The target is a DUF309 family protein from the salt-loving archaeon Haloquadratum walsbyi.

Target sequence: MDETLYAAAVLFNAGEYRPAQTACHLIYQQEDLSTDDQTVCMAFKESATAINNAETHNWVSAATAASNASTKFAAIRASQPSIVHNQLCEYISTLSSDPVVIERRRVPSWYIDTERPTVATLRFDAIGYAASAIASHLEDVDTDIIADAIQYGHDEVGTNSRTHTESDGFIGTLSVFVRDSDHRRLIYDRLYNHVERRRQREQDIDGLFD

The site is mostly helical, and the binder placed against it is a 63-residue minibinder with two helices.

Starting sequence: SSFDELEDKFDKEFEEMIEKLRKLKKEMKKNGNDKKLRKEFKKQWKELQKFMKKMNKELNRNL

Folding the sequences together gives this model.
Amino acid sequence: MDETLYAAAVLFNAGEYRPAQTACHLIYQQEDLSTDDQTVCMAFKESATAINNAETHNWVSAATAASNASTKFAAIRASQPSIVHNQLCEYISTLSSDPVVIERRRVPSWYIDTERPTVATLRFDAIGYAASAIASHLEDVDTDIIADAIQYGHDEVGTNSRTHTESDGFIGTLSVFVRDSDHRRLIYDRLYNHVERRRQREQDIDGLFD
Amino acid sequence: SSFDELEDKFDKEFEEMIEKLRKLKKEMKKNGNDKKLRKEFKKQWKELQKFMKKMNKELNRNL
Repeated sequence: MDETLYAAAVLFNAGEYRPAQTACHLIYQQEDLSTDDQTVCMAFKESATAINNAETHNWVSAATAASNASTKFAAIRASQPSIVHNQLCEYISTLSSDPVVIERRRVPSWYIDTERPTVATLRFDAIGYAASAIASHLEDVDTDIIADAIQYGHDEVGTNSRTHTESDGFIGTLSVFVRDSDHRRLIYDRLYNHVERRRQREQDIDGLFD
Repeated sequence: SSFDELEDKFDKEFEEMIEKLRKLKKEMKKNGNDKKLRKEFKKQWKELQKFMKKMNKELNRNL
């Protein structure tokens, strides 16, 4: 959960609230999650939902999601103090009664311990979760292509890097895909072409053994 | 782009190596899996695996 939660926090802190919802939902579906961890993931999913609805002026939906998130924060705040911080909890509580606060106050960052998660500090596994979450919200992006790119990047990184600070190979390209919303189509097209060529070569090899 | 040109170069070599292996497989089927043909197929397969590793490393570095 630690790296997947970090991926969700990175997306949240980048203002990518719909991808952050998806990342939280994917974590929530994991079989090994404790009840407290499930409540954490759902509370942050509902926080991202509330903020997205407020930003799009869906006031009633924003207030409803914020109320649900606040209830869950209250249930887990004592047991999860490293993840559930006062500033964000207070903001979400305010949003539940006054969603127009989105126009007056900046959304506080999601902190884990004392850190503000960023793409620069994420390990490859967390970048993959972030890229998958973003891809699921893009029309004309094949999530199977992104999944294969992640797998190829895992095969090529080995054990040497836990975070990515330089753009290189599949890891670097996926990191730029996550960080650079203005150029995602171009970066995706590059990933697509390379993945397709690797798939074709693998298919040709498979044909040798039929 | 220079990446596309690099991948095109590797793909041409890949296709040549795959075609050698296809021909060997065809001859093995025709000649009852001759021992010399099986040994040559295994050799060329190992060469392809080495080529694939090098190609993927180079392409990843330039992606």

Every structure and effect described here is computed by prediction rather than measured. Residues numbered up to 63 belong to the binder, and those above 150 to the target.

At one end of the site, the target's His194 lies near a loop carrying Gly169 and Phe170. The basic Arg197, Arg198 and Arg201 occupy the middle, followed by Asp204 and the hydrophobic Ile205, Leu208 and Phe209. The binder's first helix faces the arginines with acidic side chains, while both helices supply nonpolar ones. The starting design is the current lead until a better one replaces it.

The first design changes Glu15 to Arg, Lys25 to Ala, Leu48 to Asp and Arg61 to Gly. For predicted binding, this set is harmful. Lys25 rests against the target's Leu208 and hydrogen bonds to its backbone, whereas alanine hardly reaches it. Asp48 puts a charge where leucine brushed Ile205, and Arg15 finds no steady partner, although it removes a negative charge near Asp204. The binder shifts, gaining contacts with Asp168 while Ile18 and Trp45 leave Ile205.

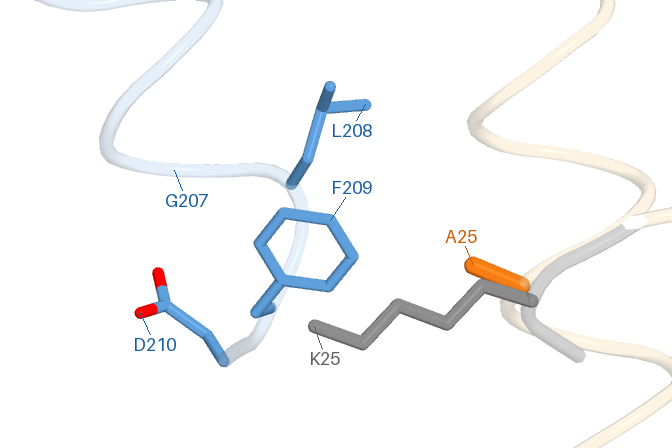
Lys25 to Ala beside target Leu208 and Phe209, with the old side chain gray, the new one orange and target residues blue. In every panel, a dashed line is a polar contact in that particular model; the text goes by what most predictions agree on, which may be fewer bonds.

After the mutations Asp11 to Gln, Phe14 to Asn, Arg22 to His and Met55 to Leu, the binder is predicted to bind much more loosely. In the current lead, Asp11 forms salt bridges with the target's Arg197 and Arg201, Arg22 pairs with Asp204, and Phe14 and Met55 both lie against Arg201. The variant cannot be placed reliably, so we can only infer that giving up two charges and an aromatic ring strips too much from the centre of the interface.

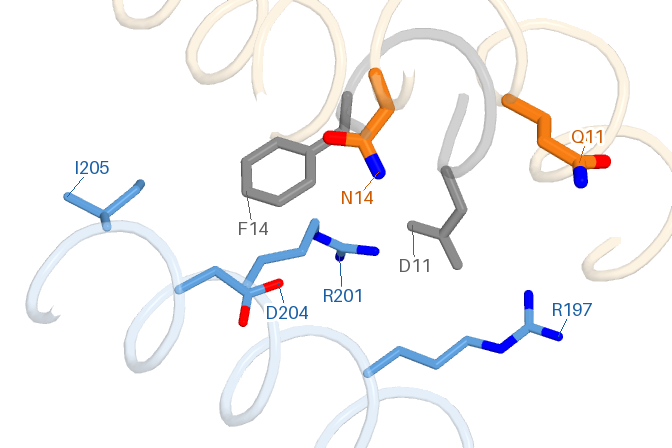
Phe14 to Asn and Asp11 to Gln, overlaid on the lead's pose near target Arg197, Arg201, Asp204 and Ile205.

For the variant with Glu7 to Asp, Phe14 to Val, Lys25 to Gln and Leu59 to Met, predicted affinity declines sharply. Glu7 normally reaches the target's His194, Arg197 and Arg201, and Phe14 spans Arg201, Asp204 and Ile205. Aspartate keeps the charge and valine stays nonpolar, but both are shorter. Lost reach is a plausible cause, though there is no dependable structure to check it against.

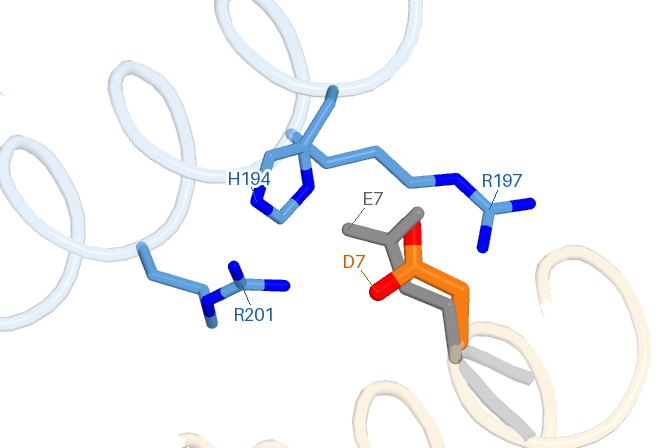
Glu7 to Asp, superimposed on the lead's pose beside target His194, Arg197 and Arg201.

Next come Glu15 to Ala and Leu48 to His. For modelled binding, the pair is very harmful, and no convincing complex emerges. The contacts do not explain this well, since Glu15 sits near a like charge, the target's Asp204, and Leu48 only grazes Ile205. Perhaps leucine supports the binder's own fold.

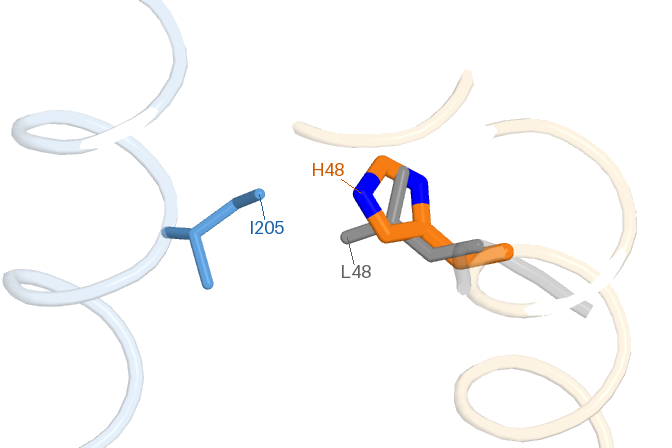
Leu48 to His next to target Ile205.

After Asp4 to Glu and Asn56 to Tyr, the binder is predicted to bind tighter. Position 4 stays at the fringe of the target's Arg197 with either acid. The visible change is on the second helix, where asparagine scarcely met Arg198 and Arg201 but tyrosine packs against both and hydrogen bonds to Arg201. Tyrosine suits arginine, offering a flat ring for its long side chain and a hydroxyl for its polar tip. That probably explains the gain, although neither mutation is tested alone. Both carry forward in the current lead.

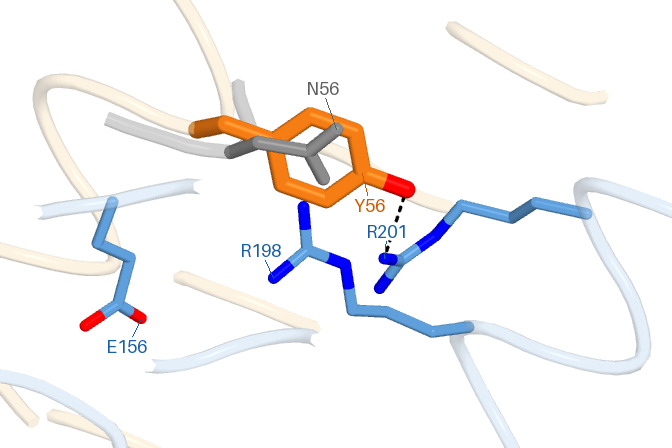
Asn56 to Tyr among target Glu156, Arg198 and Arg201.

For the variant with Met52 to Arg and Asn60 to Asp, computed affinity declines. Arg52 keeps the contact with the target's Ile205 and adds a salt bridge to Glu202, while Asp60 adds one to Arg198. However, Asp60 also sits close to the negative Glu156, and Phe14 loses touch with Asp204. Repulsion and the cost of taking charges out of water may outweigh the new ion pairs.

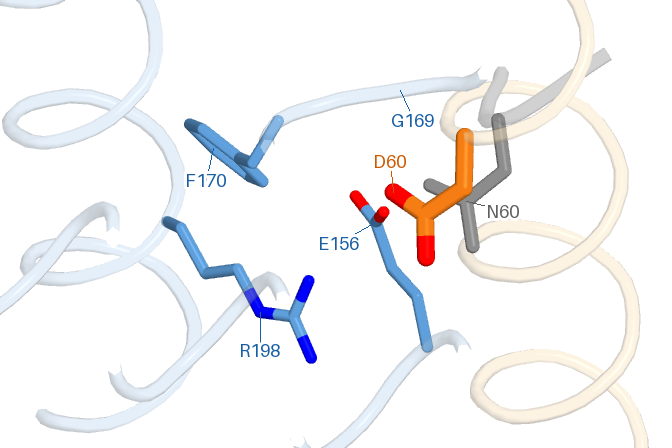
Asn60 to Asp with target Glu156, Gly169, Phe170 and Arg198.

Now take Glu7 to Tyr with Asn60 to Tyr. For predicted binding, the combination is harmful. Tyr7 lies against the target's His194 and Arg197 and hydrogen bonds to Arg201, but cannot form glutamate's salt bridges. Tyr60 gains a hydrogen bond to Arg198 while the backbone bond to Gly169 disappears, and nearby Leu63 leaves Gly169, Phe170 and His194. Dislodging the binder's tail may be part of the cost.

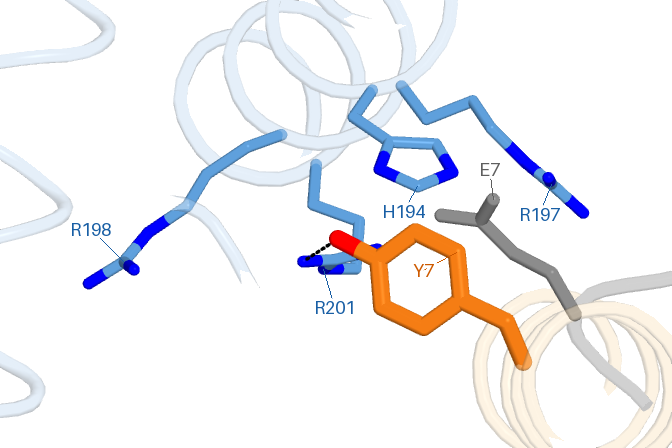
Glu7 to Tyr facing target His194, Arg197, Arg198 and Arg201.

After Glu7 to Ala and Asp11 to Thr, the binder is expected to bind far more loosely. These acids lie one helical turn apart, and each pairs with both Arg197 and Arg201 of the target. The variant's position is uncertain, but two short, neutral side chains presumably leave those arginines without adequate partners.

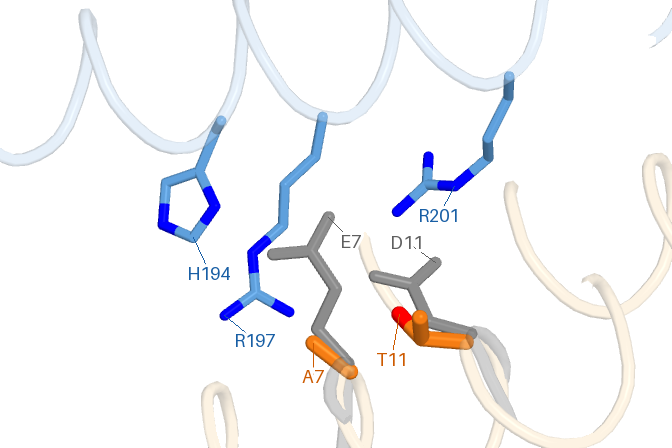
Glu7 to Ala and Asp11 to Thr, overlaid on the lead's pose by target His194, Arg197 and Arg201.

For the variant with Leu21 to Tyr, Met52 to Lys, Tyr56 to Phe and Leu59 to Arg, expected affinity falls steeply. In the current lead, Leu21 and Met52 cover the target's Leu208 and Ile205. The mutations enlarge one, charge the other, remove the hydroxyl at position 56 and introduce an arginine near Arg201. Any of these could hurt, and no trustworthy complex is available to help separate them.

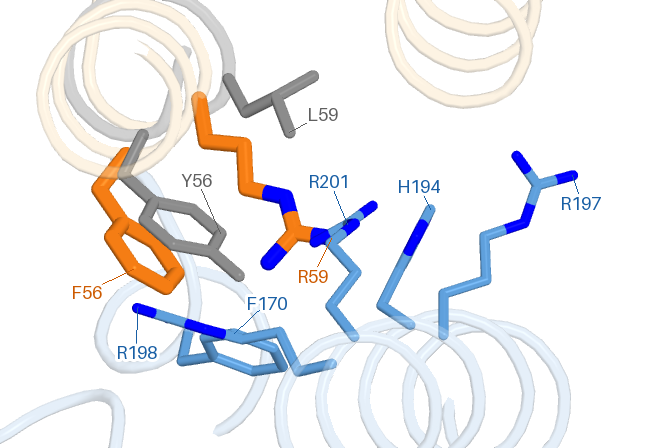
Tyr56 to Phe and Leu59 to Arg, placed on the lead's pose near target His194, Arg198 and Arg201.

Another design pairs Tyr56 to Leu with Leu59 to Lys. For modelled binding, this is very harmful. Leu56 retains none of tyrosine's contacts with the target's Arg198 and Arg201 and merely brushes Asp155, while Lys59 has no stable partner. On the other helix, Glu7 loses His194 and Arg197, which suggests that the mutations disturb how the whole binder sits.

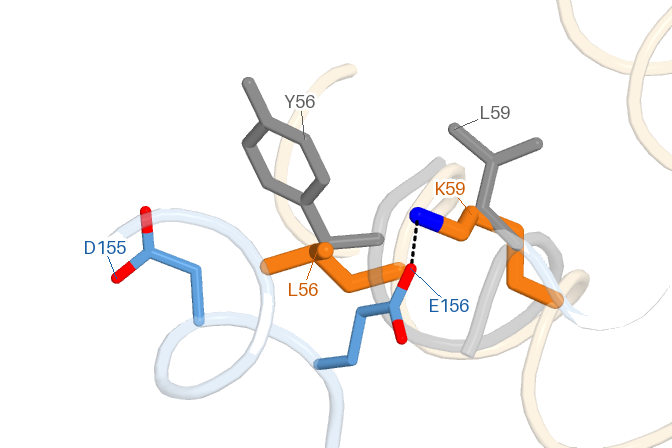
Tyr56 to Leu and Leu59 to Lys near target Asp155 and Glu156, with the old binder overlaid on the new pose.

After Glu4 to Tyr, Glu7 to Gln, Phe14 to Trp and Lys30 to Ala, the binder is expected to bind tighter. Where Glu4 was marginal, Tyr4 lies against the target's Arg190 and Asn193 and hydrogen bonds to the Arg190 backbone. Neighbouring Phe3 now meets both residues too. Gln7 gives up the salt bridges but stays against Arg197 and hydrogen bonds to Asn193 and Arg201, so a charge is not essential here. Trp14 keeps phenylalanine's packing and, having a ring NH, adds a hydrogen bond to Asp204. Position 30 makes no lasting contact either way.

Together these gains appear to outweigh the loss of Tyr56's contacts with Arg201 and Ile18's with Ile205. All four mutations pass into the current lead.

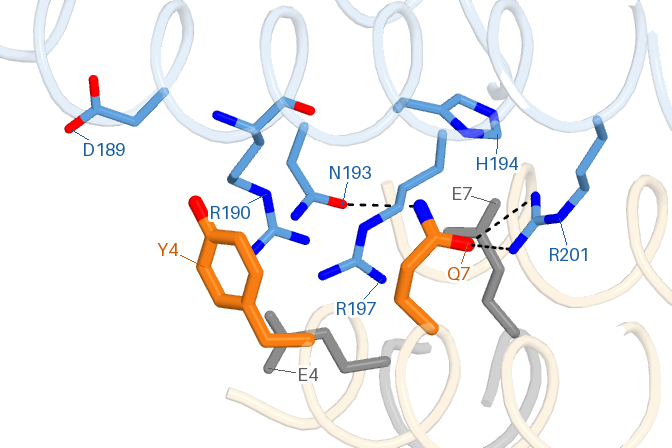
Glu7 to Gln and Glu4 to Tyr along target Arg190, Asn193, His194, Arg197 and Arg201.

For the variant with Phe3 to Leu, Gln7 to Glu, Trp14 to Tyr and Glu16 to Lys, predicted affinity declines. Leu3 keeps only the target's His194, and Tyr4 also stops packing against Arg190 and Asn193. Glu7 recovers a salt bridge to Arg197 but lacks glutamine's bonds to Asn193 and Arg201. Tyr14 still bonds to Asp204 yet misses Ile205, and position 16 stays out of contact. Thinner coverage along the first helix is the likely cause.

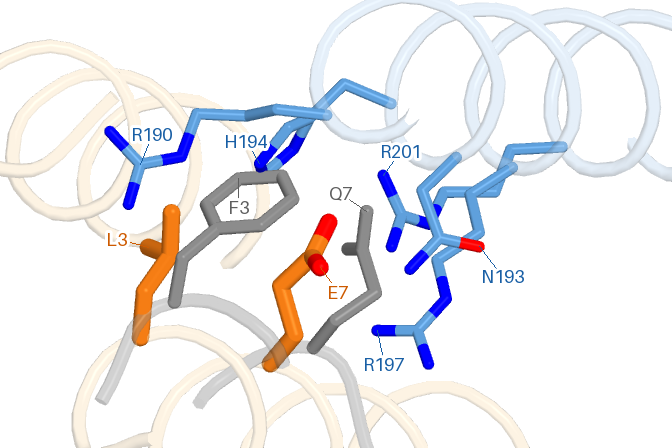
Gln7 to Glu and Phe3 to Leu beside target Arg190, Asn193, His194, Arg197 and Arg201.

Consider next Phe3 to Leu with Trp45 to Asp. For computed binding, the pair is very harmful, leaving no well-defined arrangement. In the current lead, Phe3 covers the target's Arg190, Asn193 and His194, and Trp45 covers Ile205 and Phe209. Aspartate is a poor match for such a hydrophobic patch, and losing a ring at each end of the interface may compound the damage.

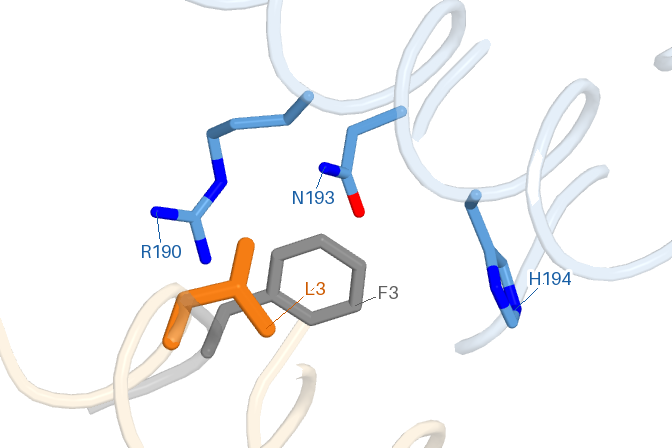
Phe3 to Leu, superimposed on the lead's pose against target Arg190, Asn193 and His194.

After Leu59 to Phe and Leu63 to Ala, the binder is predicted to bind more loosely. Leu63 nestles among the target's Gly169, Phe170, Thr173, Arg190 and His194, of which alanine keeps only Gly169. Phe59 extends beyond leucine's contact with His194 to reach Gly169 and Phe170, but apparently does not compensate. Phe3 and Tyr4 also lose their packing against Arg190.

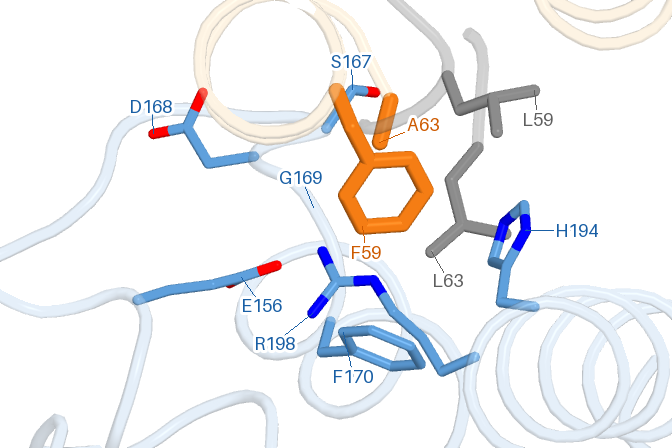
Leu63 to Ala and Leu59 to Phe near target Gly169, Phe170 and His194.

For the variant with Leu21 to Phe, Leu48 to Val, Leu59 to Phe and Asn62 to Phe, expected affinity drops greatly. In the current lead, Leu21 meets the target's Leu208, Leu59 meets His194, and the Asn62 backbone bonds to Arg190. Three added rings might crowd these places, and valine is less suited to a helix than leucine. Both ideas are conjecture, as the variant has no reliable placement.

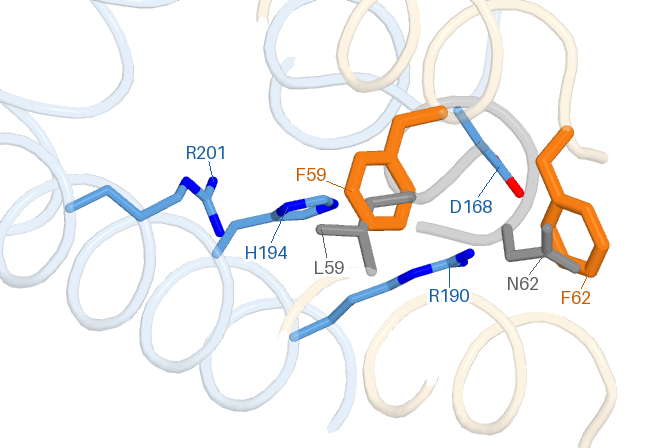
Leu59 to Phe and Asn62 to Phe with target Asp168, Arg190, His194 and Arg201.

A further design changes Ser1 to Tyr, Gln7 to Glu, Phe41 to Leu and Met52 to His. For predicted binding, this set is very harmful, and the complex is too uncertain to read. Ser1 is peripheral, and glutamate served at position 7 in earlier leads. Suspicion therefore falls on shrinking Phe41, which meets the target's Phe209, and on placing polar histidine by Ile205, though neither mutation is isolated.

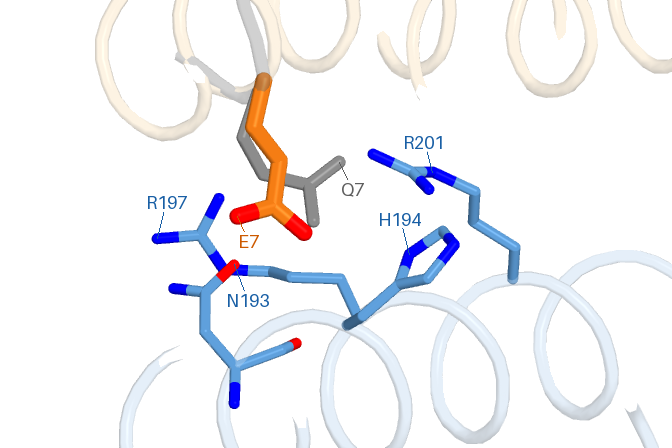
Gln7 to Glu, overlaid on the lead's pose near target Asn193, His194, Arg197 and Arg201.

The best design overall is thus the lead that differs from the start by Asp4 to Tyr, Glu7 to Gln, Phe14 to Trp, Lys30 to Ala and Asn56 to Tyr. It is predicted to bind far better than the starting design, with a confidently modelled interface.

Final sequence: SSFYELQDKFDKEWEEMIEKLRKLKKEMKANGNDKKLRKEFKKQWKELQKFMKKMYKELNRNL

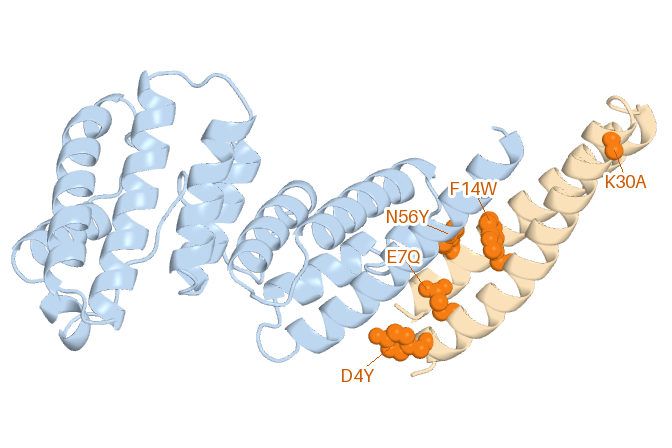
The whole final complex, with the target pale blue, the binder pale orange and side chains that differ from the start as orange spheres.

Against this target, the predictions favor aromatic side chains along the polar part of the site, especially ones that can also hydrogen bond. The binder's Phe3 and Tyr4 cover the target's Arg190 and Asn193, Trp14 spans Arg201, Asp204 and Ile205, and Tyr56 lies against His194 and Arg198. For the central arginines, they favor acids at positions 8 and 11 and a long polar residue such as glutamine at 7, with Arg22 nearby to pair with Asp204.

At the ends, they favor hydrophobic bulk: Ile18, Leu21, Phe41, Trp45 and Met52 over the target's Ile205, Leu208 and Phe209, and Leu59 and Leu63 around His194 and the loop. Because mutations always come in groups, the warnings are inferences. The predictions argue against shortening positions 7, 14 or 63, neutralizing Asp11, putting charged or polar residues at 45, 48, 52 or 59, and placing an acid beside the target's Glu156, even when it gains a salt bridge.